# Shaping a minibinder against a Cellulomonas ANTAR domain protein

An arginine stands in the middle of our binding site, a long, charged side chain between two hydrophobic stretches of helix. It belongs to an ANTAR domain-containing protein from Cellulomonas, and we approach it with an 82-residue minibinder. Everything said here about structures and binding comes from computational prediction, with nothing measured.

The target sequence: MENQRGPADQQLLDLLDEQLTEFTSGAAVVLGDRASCSVMLRLDGGVRRSASSDPLAAACDEVELAVDEGPCLDALETGLVMLVDDLDTEDRWPAWTRTARAAGFRSSGGFPVHLRSEAAVAVNVYRPGPGPWDRDSLVRADVYAQQLGRVVDLCLDLREANGQRHALEDALAAQASIDQAVGAIMATKHCDASAAFAMLIAAARDGRSDLSDVAVQILEALVDRRPGGEL

The starting binder: MRRKRRREKLMKQIKARLKESSINFYETMGDRIEFYEEEGIEEDGGEPFDVDEITQEVGQLADEIEERLEKLAERLVEIFLQ

Modelled complex:
């Protein structure tokens, strides 16, 4: 069943994109090693490049998405860190590797964070020096990725809560319309609430419409002051 | 006044989520450090892992983001209350 998310949902997604852009723009200070980075986000059944620290990292992501193969996509899919100690000997992802070497990178790592509802983020770190990855470099990149995941998770938490509140508000409005339509039928047909409700149910069944839609139609007829608000 | 009470309740809920998120972060990093030990990743010179040093380094790096998370929470609450 789809949630109707309302206009605040786009504001929440826009804020998420703003945060990811700001996060990646400061990445070199946190990551060290003169690293570049990019971020991919899996959300709502799709994967997209969300942010990059510079055009060279962005180019690597664009190739990976274009050929649908690369360490970031594998990290998102498997949940495993994907390390490349030496791009000169890497052969798992040829198109991505050629682009990364042409950009002047010599090592890389993909650091995934799995989130709720099949959402995930991956931070892709590109370094001009070769590996191997040592402990301090791995910890720094992994902390960076996990903290980015906390940012994304907070945004998604409130996005989910907003969707649930919007659905509840819609349900309450629908119930209020039904109650008002029952009252209108009681007044025009001189029947009790139970009989009026049965008439509303029958109209909804006959029209293959939601009960609340029929109720709204009855109430709109009253506002329009049309004679014959009868069914 | 009703909006003010709703804001305060929502901020309390978000702060609880941030605390849980922080706990989960440290648990995750503990698992990651253990994984790196199992893969044989070492400091220069082949020295053993110093778990206390790594834990302190993780905490220092994490502190750099906590102010950002608090500011983000305030922004998110304002959107949610619209």
């Amino acid at each position: 069943m789809e949630n109707q998310r309302g206009p605040a949902d786009q504001q929440l997604l826009d804020l998420l994109d703003e945060q990811l852009t700001e996060f990646t723009s400061g990445a070199a200070v946190v990551l060290g090693d003169r690293a570049s980075c990019s971020v991919m986000l899996r959300l709502d059944g799709g994967v997209r490049r969300s942010a990059s620290s510079d055009p060279l990292a962005a180019a690597c992501d664009e190739v990976e998405l274009a050929v649908d193969e690369g360490p970031c996509l594998d990290a998102l899919e498997t949940g495993l860190v994907m390390l490349v100690d030496d791009l000169d000997t890497e052969d798992r992802w040829p198109a991505w590797t050629r682009t990364a070497r042409a950009a002047g990178f010599r090592s890389s790592g993909g650091f995934p964070v799995h989130l709720r509802s099949e959402a995930a983020v991956a931070v892709n770190v590109y370094r001009p020096g070769p590996g191997p990855w040592d402990r301090d470099s791995l910890v720094r990149a992994d902390v960076y990725a996990q903290q980015l995941g906390r940012v994304v998770d907070l945004c998604l938490d409130l996005r989910e809560a907003n969707g649930q509140r919007h659905a509840l508000e819609d349900a309450l409005a629908a119930q209020a319309s039904i109650d008002q339509a029952v009252g209108a039928i009681m007044a025009t047909k001189h029947c009790d609430a139970s009989a009026a409700f049965a008439m509303l149910i029958a109209a909804a069944r006959d029209g293959r419409s939601d009960l609340s839609d029929v109720a709204v139609q009855i109430l709109e007829a009253l506002v329009d002051r049309r004679p014959g608000g009868e069914l | 006044m009703r909006r003010k009470r709703r804001r305060e309740k929502l901020m309390k809920q978000i702060k609880a989520r941030l605390k849980e998120s922080s706990i989960n972060f440290y648990e995750t990093m503990g698992d990651r450090i253990e994984f790196y030990e199992e893969e044989g990743i070492e400091e220069d010179g082949g020295e053993p892992f110093d778990v206390d040093e790594i834990t302190q380094e993780v905490g220092q790096l994490a502190d750099e983001i906590e102010e950002r998370l608090e500011k983000l929470a305030e922004r998110l609450v304002e959107i949610f209350l619209q």

That arginine is the target's Arg150. To one side lie its leucines 12, 15, 154 and 158, and to the other Val139 and Val143. The binder lays two helices across this surface, joined by a loop near the target's Arg135. Each mutant carries one replacement in the binder and is compared with the template, meaning the best design so far.

## 1. Methionine in place of Arg68

We begin with methionine in place of Arg68, in the second helix, and predicted binding is weaker. Both side chains rest against the target's Phe23, so that contact does not explain the difference. Elsewhere, the binder's Ile41, Leu61 and Leu69 lose packing against the target, which suggests a looser fit overall. We keep the arginine.

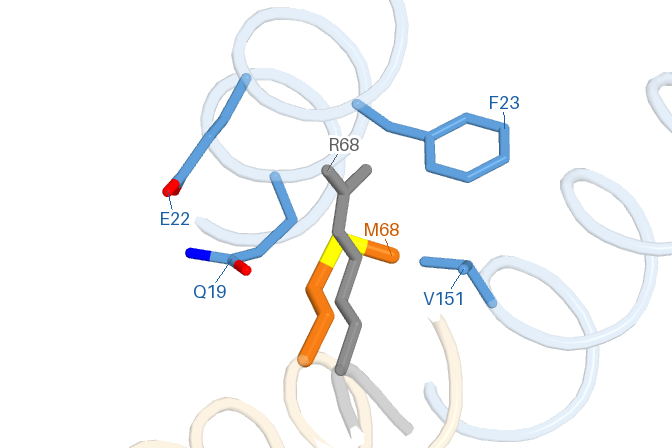
Methionine (orange) in place of Arg68 (gray), with the target's Gln19, Glu22, Phe23 and Val151 in blue. Only one of the repeated predictions is pictured each time, with dashes for its possible hydrogen bonds; a bond that most other predictions lack is treated as absent in the text.

## 2. Arginine in place of Glu42

Arginine in place of Glu42, in the loop, is predicted to be strongly deleterious. The glutamate only grazes the target's Asp134 and Arg135, whereas the arginine forms a salt bridge with Asp85 and a hydrogen bond to the Trp133 backbone. These look attractive, but far away the binder's Leu18 comes off the target's Leu154. Perhaps the new partners draw the binder out of position. The template stays as it is.

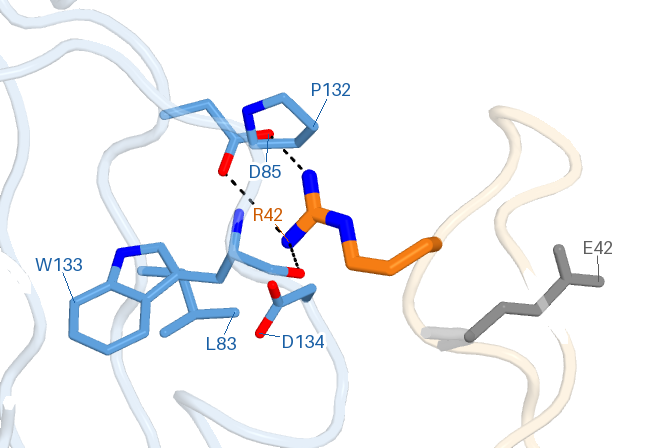
Arginine in place of Glu42 near the target's Asp85, Trp133 and Asp134, with the old binder overlaid on the new pose.

## 3. Leucine in place of Phe80

With leucine in place of Phe80, at the end of the second helix, predicted binding is essentially unchanged. The phenylalanine lies against the target's Ala161, Asn162 and Arg165, and its backbone hydrogen-bonds to Arg165. Leucine keeps Asn162 and turns toward Leu12 and Leu158, but gives up the hydrogen bond. Gain and loss may cancel, and phenylalanine remains.

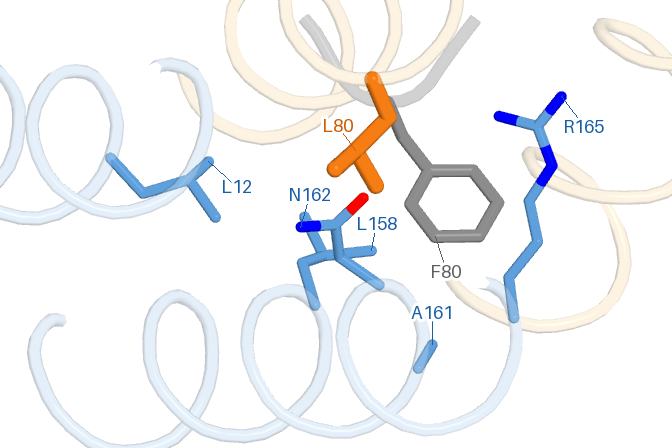
Leucine in place of Phe80, among the target's Leu12, Leu158, Ala161, Asn162 and Arg165.

## 4. Glutamine in place of Ser21

In the first helix, glutamine in place of Ser21 has a negative predicted effect. Serine hydrogen-bonds to the target's Arg150, while glutamine merely brushes that residue and its neighbors. Both side chains are polar, but the longer one probably cannot put its tip where the bond requires it. We keep the serine.

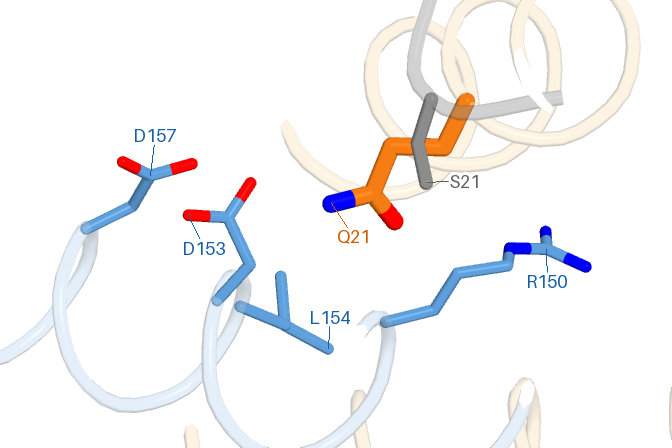
Glutamine in place of Ser21, beside the target's Arg150, Asp153, Leu154 and Asp157.

## 5. Lysine in place of Ile41

Lysine in place of Ile41 reduces predicted binding. The isoleucine holds this part of the loop against the target's Asp134, Arg135 and Leu138, and lysine finds no lasting partner. A flexible, positive side chain is probably a poor match for a leucine and an arginine. Isoleucine stays.

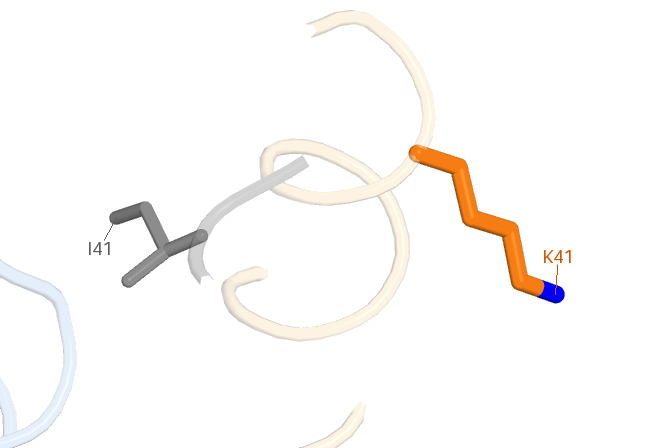
Lysine in place of Ile41, with the old binder overlaid on the new pose and no target residue near enough to draw.

## 6. Tyrosine in place of Leu61

Tyrosine in place of Leu61, in the second helix, is predicted to be neutral. Leucine sits on the target's Val143, whereas the larger ring reaches Val30, Tyr144 and Gln147. Farther along the helix, the binder's Leu72, Ile79 and Phe80 each shed some packing, so a local gain may be paid for at a distance. The template keeps leucine.

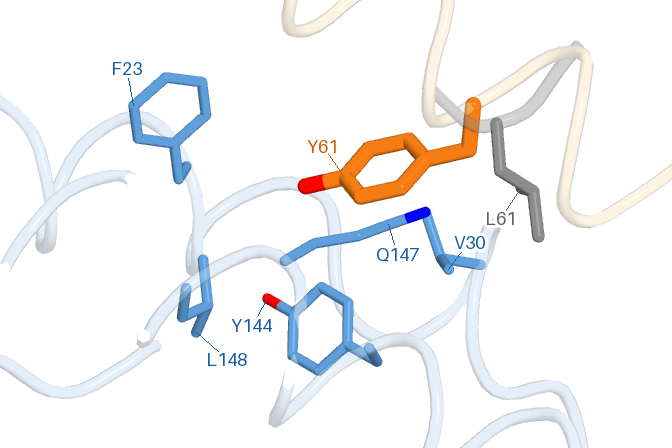
Tyrosine in place of Leu61 near the target's Val30, Tyr144 and Gln147, with the old binder overlaid on the new pose.

## 7. Isoleucine in place of Phe80

With isoleucine in place of Phe80, predicted binding is stronger. Like leucine, it trades packing on the target's Ala161 and Arg165 for Leu12 and Leu158, while staying against Asn162. Unlike leucine, it preserves the backbone hydrogen bond to Arg165. The advantage plausibly lies in having the hydrophobic contact and the hydrogen bond together. Nearby, the binder's Ala73 also settles onto the target's Leu154. This mutant becomes the template.

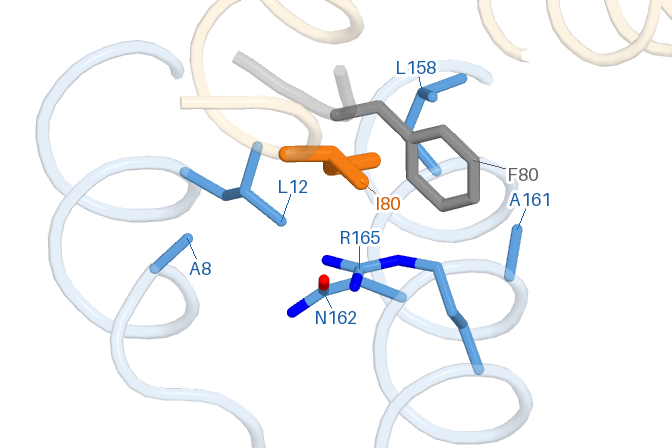
Isoleucine in place of Phe80, with the target's Leu12, Leu158, Asn162 and Arg165.

## 8. Glutamine in place of Leu76

The predicted effect of glutamine in place of Leu76 is neutral. This second-helix leucine nestles among the target's Leu12, Leu15, Leu154, Cys155 and Leu158. Glutamine lets go of Leu15 and Cys155 but holds the rest. We would normally expect a penalty for a polar group here, and the retained packing may soften it. Leucine stays.

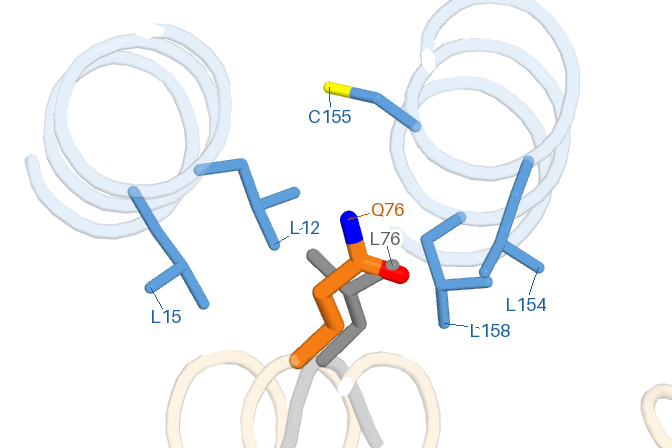
Glutamine in place of Leu76, surrounded by the target's Leu12, Leu15, Leu154, Cys155 and Leu158.

## 9. Glutamate in place of Arg17

Glutamate in place of Arg17, in the first helix, is predicted to be deleterious. The arginine forms a salt bridge with the target's Asp157, despite the like charge of Arg116 nearby. Reversing the charge sets one acid beside another, which is the likely cost. The binder's Ile80 also loses its backbone hydrogen bond to the target's Arg165. We retain arginine.

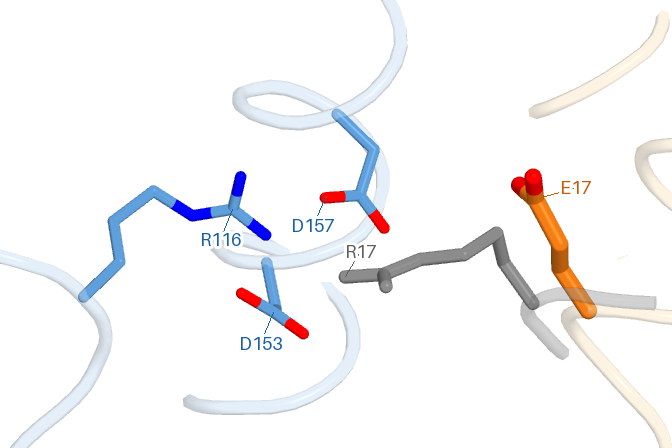
Glutamate in place of Arg17, near the target's Arg116, Asp153 and Asp157.

## 10. Tyrosine in place of Ile80

Tyrosine in place of Ile80 leaves predicted binding about where it is. It keeps isoleucine's packing on the target's Leu12, Leu158 and Asn162, preserves the backbone bond to Arg165, and adds Ala8. So a ring is acceptable here, apparently provided that it reaches the leucines and the bond survives. Isoleucine remains in the template.

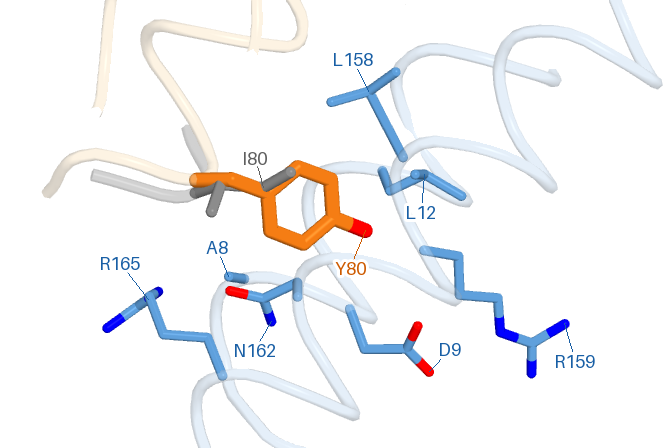
Tyrosine in place of Ile80, with the target's Ala8, Leu12, Leu158, Asn162 and Arg165.

## 11. Alanine in place of Pro48

For alanine in place of Pro48, in the loop, the prediction is neutral. Neither residue makes sustained contact with the target. A hydrogen bond to the target's Arg135 passes from the backbone of the binder's Glu37 to that of Tyr36, seemingly an even exchange. We keep the proline.

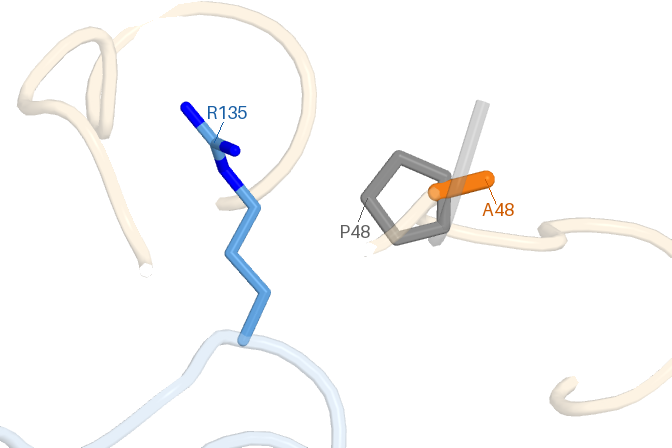
Alanine in place of Pro48, shown with the target's Arg135.

## 12. Asparagine in place of Ala62

Asparagine in place of Ala62, in the second helix, improves predicted binding. Alanine scarcely reaches the target's Gln147, but asparagine hydrogen-bonds to Arg150. An arginine can donate several hydrogen bonds, and the amide oxygen is a natural acceptor. The binder's Leu18 backbone now bonds to Arg150 too, and its Arg68 bonds to the target's Gln19, so the benefit may be shared across this network. We take this mutant as the template.

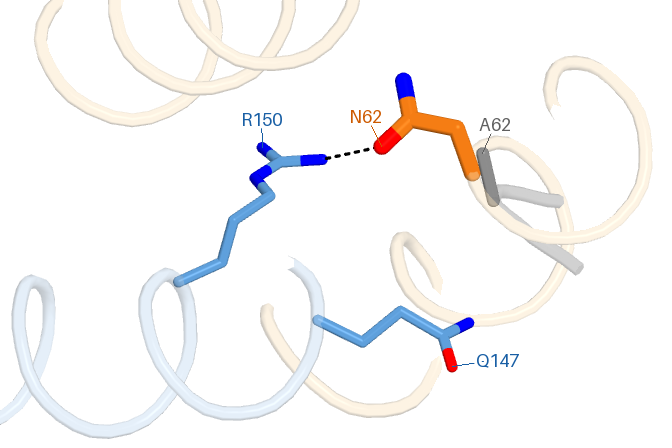
Asparagine in place of Ala62, beside the target's Gln147 and Arg150.

## 13. Phenylalanine in place of Arg68

With phenylalanine in place of Arg68, predicted binding is unchanged. In this template, arginine lies on the target's Phe23 and hydrogen-bonds to both the side chain and the backbone of Gln19. The ring packs against both residues, perhaps making up for the lost bonds. Methionine, tried in an earlier template, packs only on Phe23, so a substitute may need broader contact. Arginine stays.

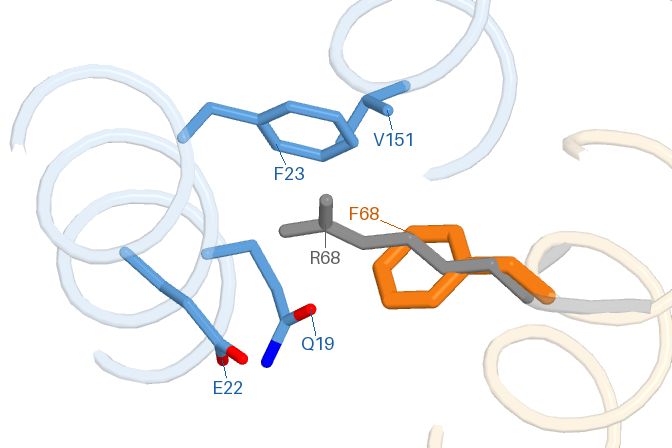
Phenylalanine in place of Arg68, with the target's Gln19, Glu22, Phe23 and Val151.

## 14. Valine in place of Ile65

Valine in place of Ile65, also in the second helix, is predicted to be neutral. The smaller branched side chain still meets the target's Phe23 and also touches Gln147, although the binder's Arg68 loses its bonds to the target's Gln19. Either size seems able to cover the ring, and we keep isoleucine.

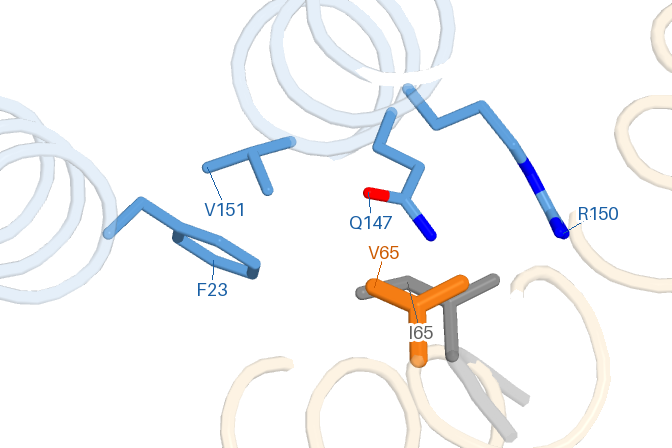
Valine in place of Ile65, near the target's Phe23, Gln147, Arg150 and Val151.

## 15. Serine in place of Glu42

Serine in place of Glu42 makes no appreciable difference to predicted binding. The glutamate now rests on the target's Pro132, whereas serine lies against Trp133 and hydrogen-bonds to the backbone there and at Asp134. The negative charge therefore looks dispensable, and arginine's penalty more likely reflects its own length or positive charge. The template is retained.

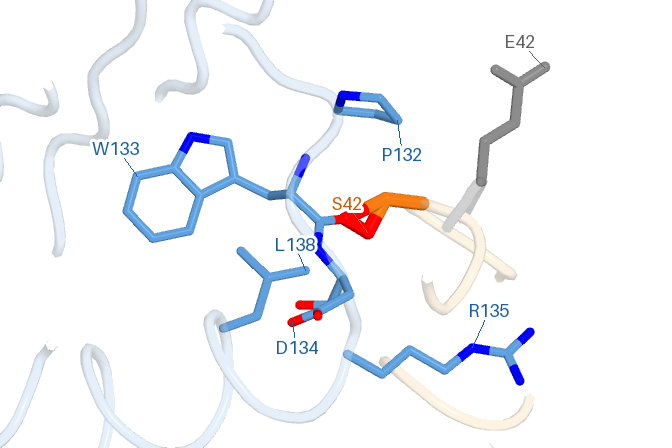
Serine in place of Glu42, beside the target's Pro132, Trp133 and Asp134.

## What this target asks of a binder

The best design is mutant 12, carrying isoleucine in place of Phe80 and asparagine in place of Ala62. Its predicted binding is much stronger than that of the starting design, and its interface is modelled with confidence.

Its sequence: MRRKRRREKLMKQIKARLKESSINFYETMGDRIEFYEEEGIEEDGGEPFDVDEITQEVGQLNDEIEERLEKLAERLVEIILQ

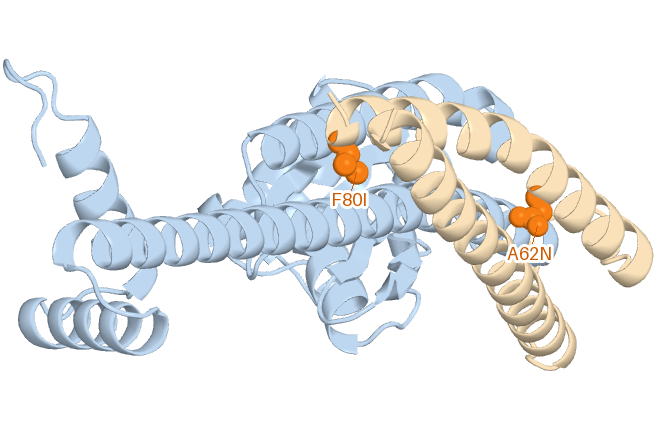
The final complex, with the target in pale blue, the binder in pale orange, and the side chains that differ from the start as orange spheres.

The predictions favor surrounding the target's Arg150 with well-placed polar partners: the binder's Ser21, Asn62, Glu66 and the Leu18 backbone. They also favor a positive side chain at binder position 17, facing the target's Asp157.

The target's leucine patch is covered by the binder's Ile14, Leu18, Leu69, Leu72, Leu76 and Ile79, although position 76 tolerates glutamine. At position 80, the predictions prefer a side chain that reaches the target's Leu12 and Leu158 while the backbone still bonds to Arg165, as with isoleucine or tyrosine. On the other side, the binder's Met29, Ile33, Ile54, Val58 and Leu61 cover the target's Val139 and Val143, while its Arg32 and Tyr36 engage Asp142. Over the target's Phe23, the predictions accept isoleucine or valine at binder position 65, and arginine or phenylalanine at 68.

They disfavor glutamate at binder position 17, the longer glutamine at 21, lysine at 41, arginine at 42 and methionine at 68. Above all, they favor adding a contact while the rest of the interface stays seated, since even a new salt bridge can come with much weaker predicted binding.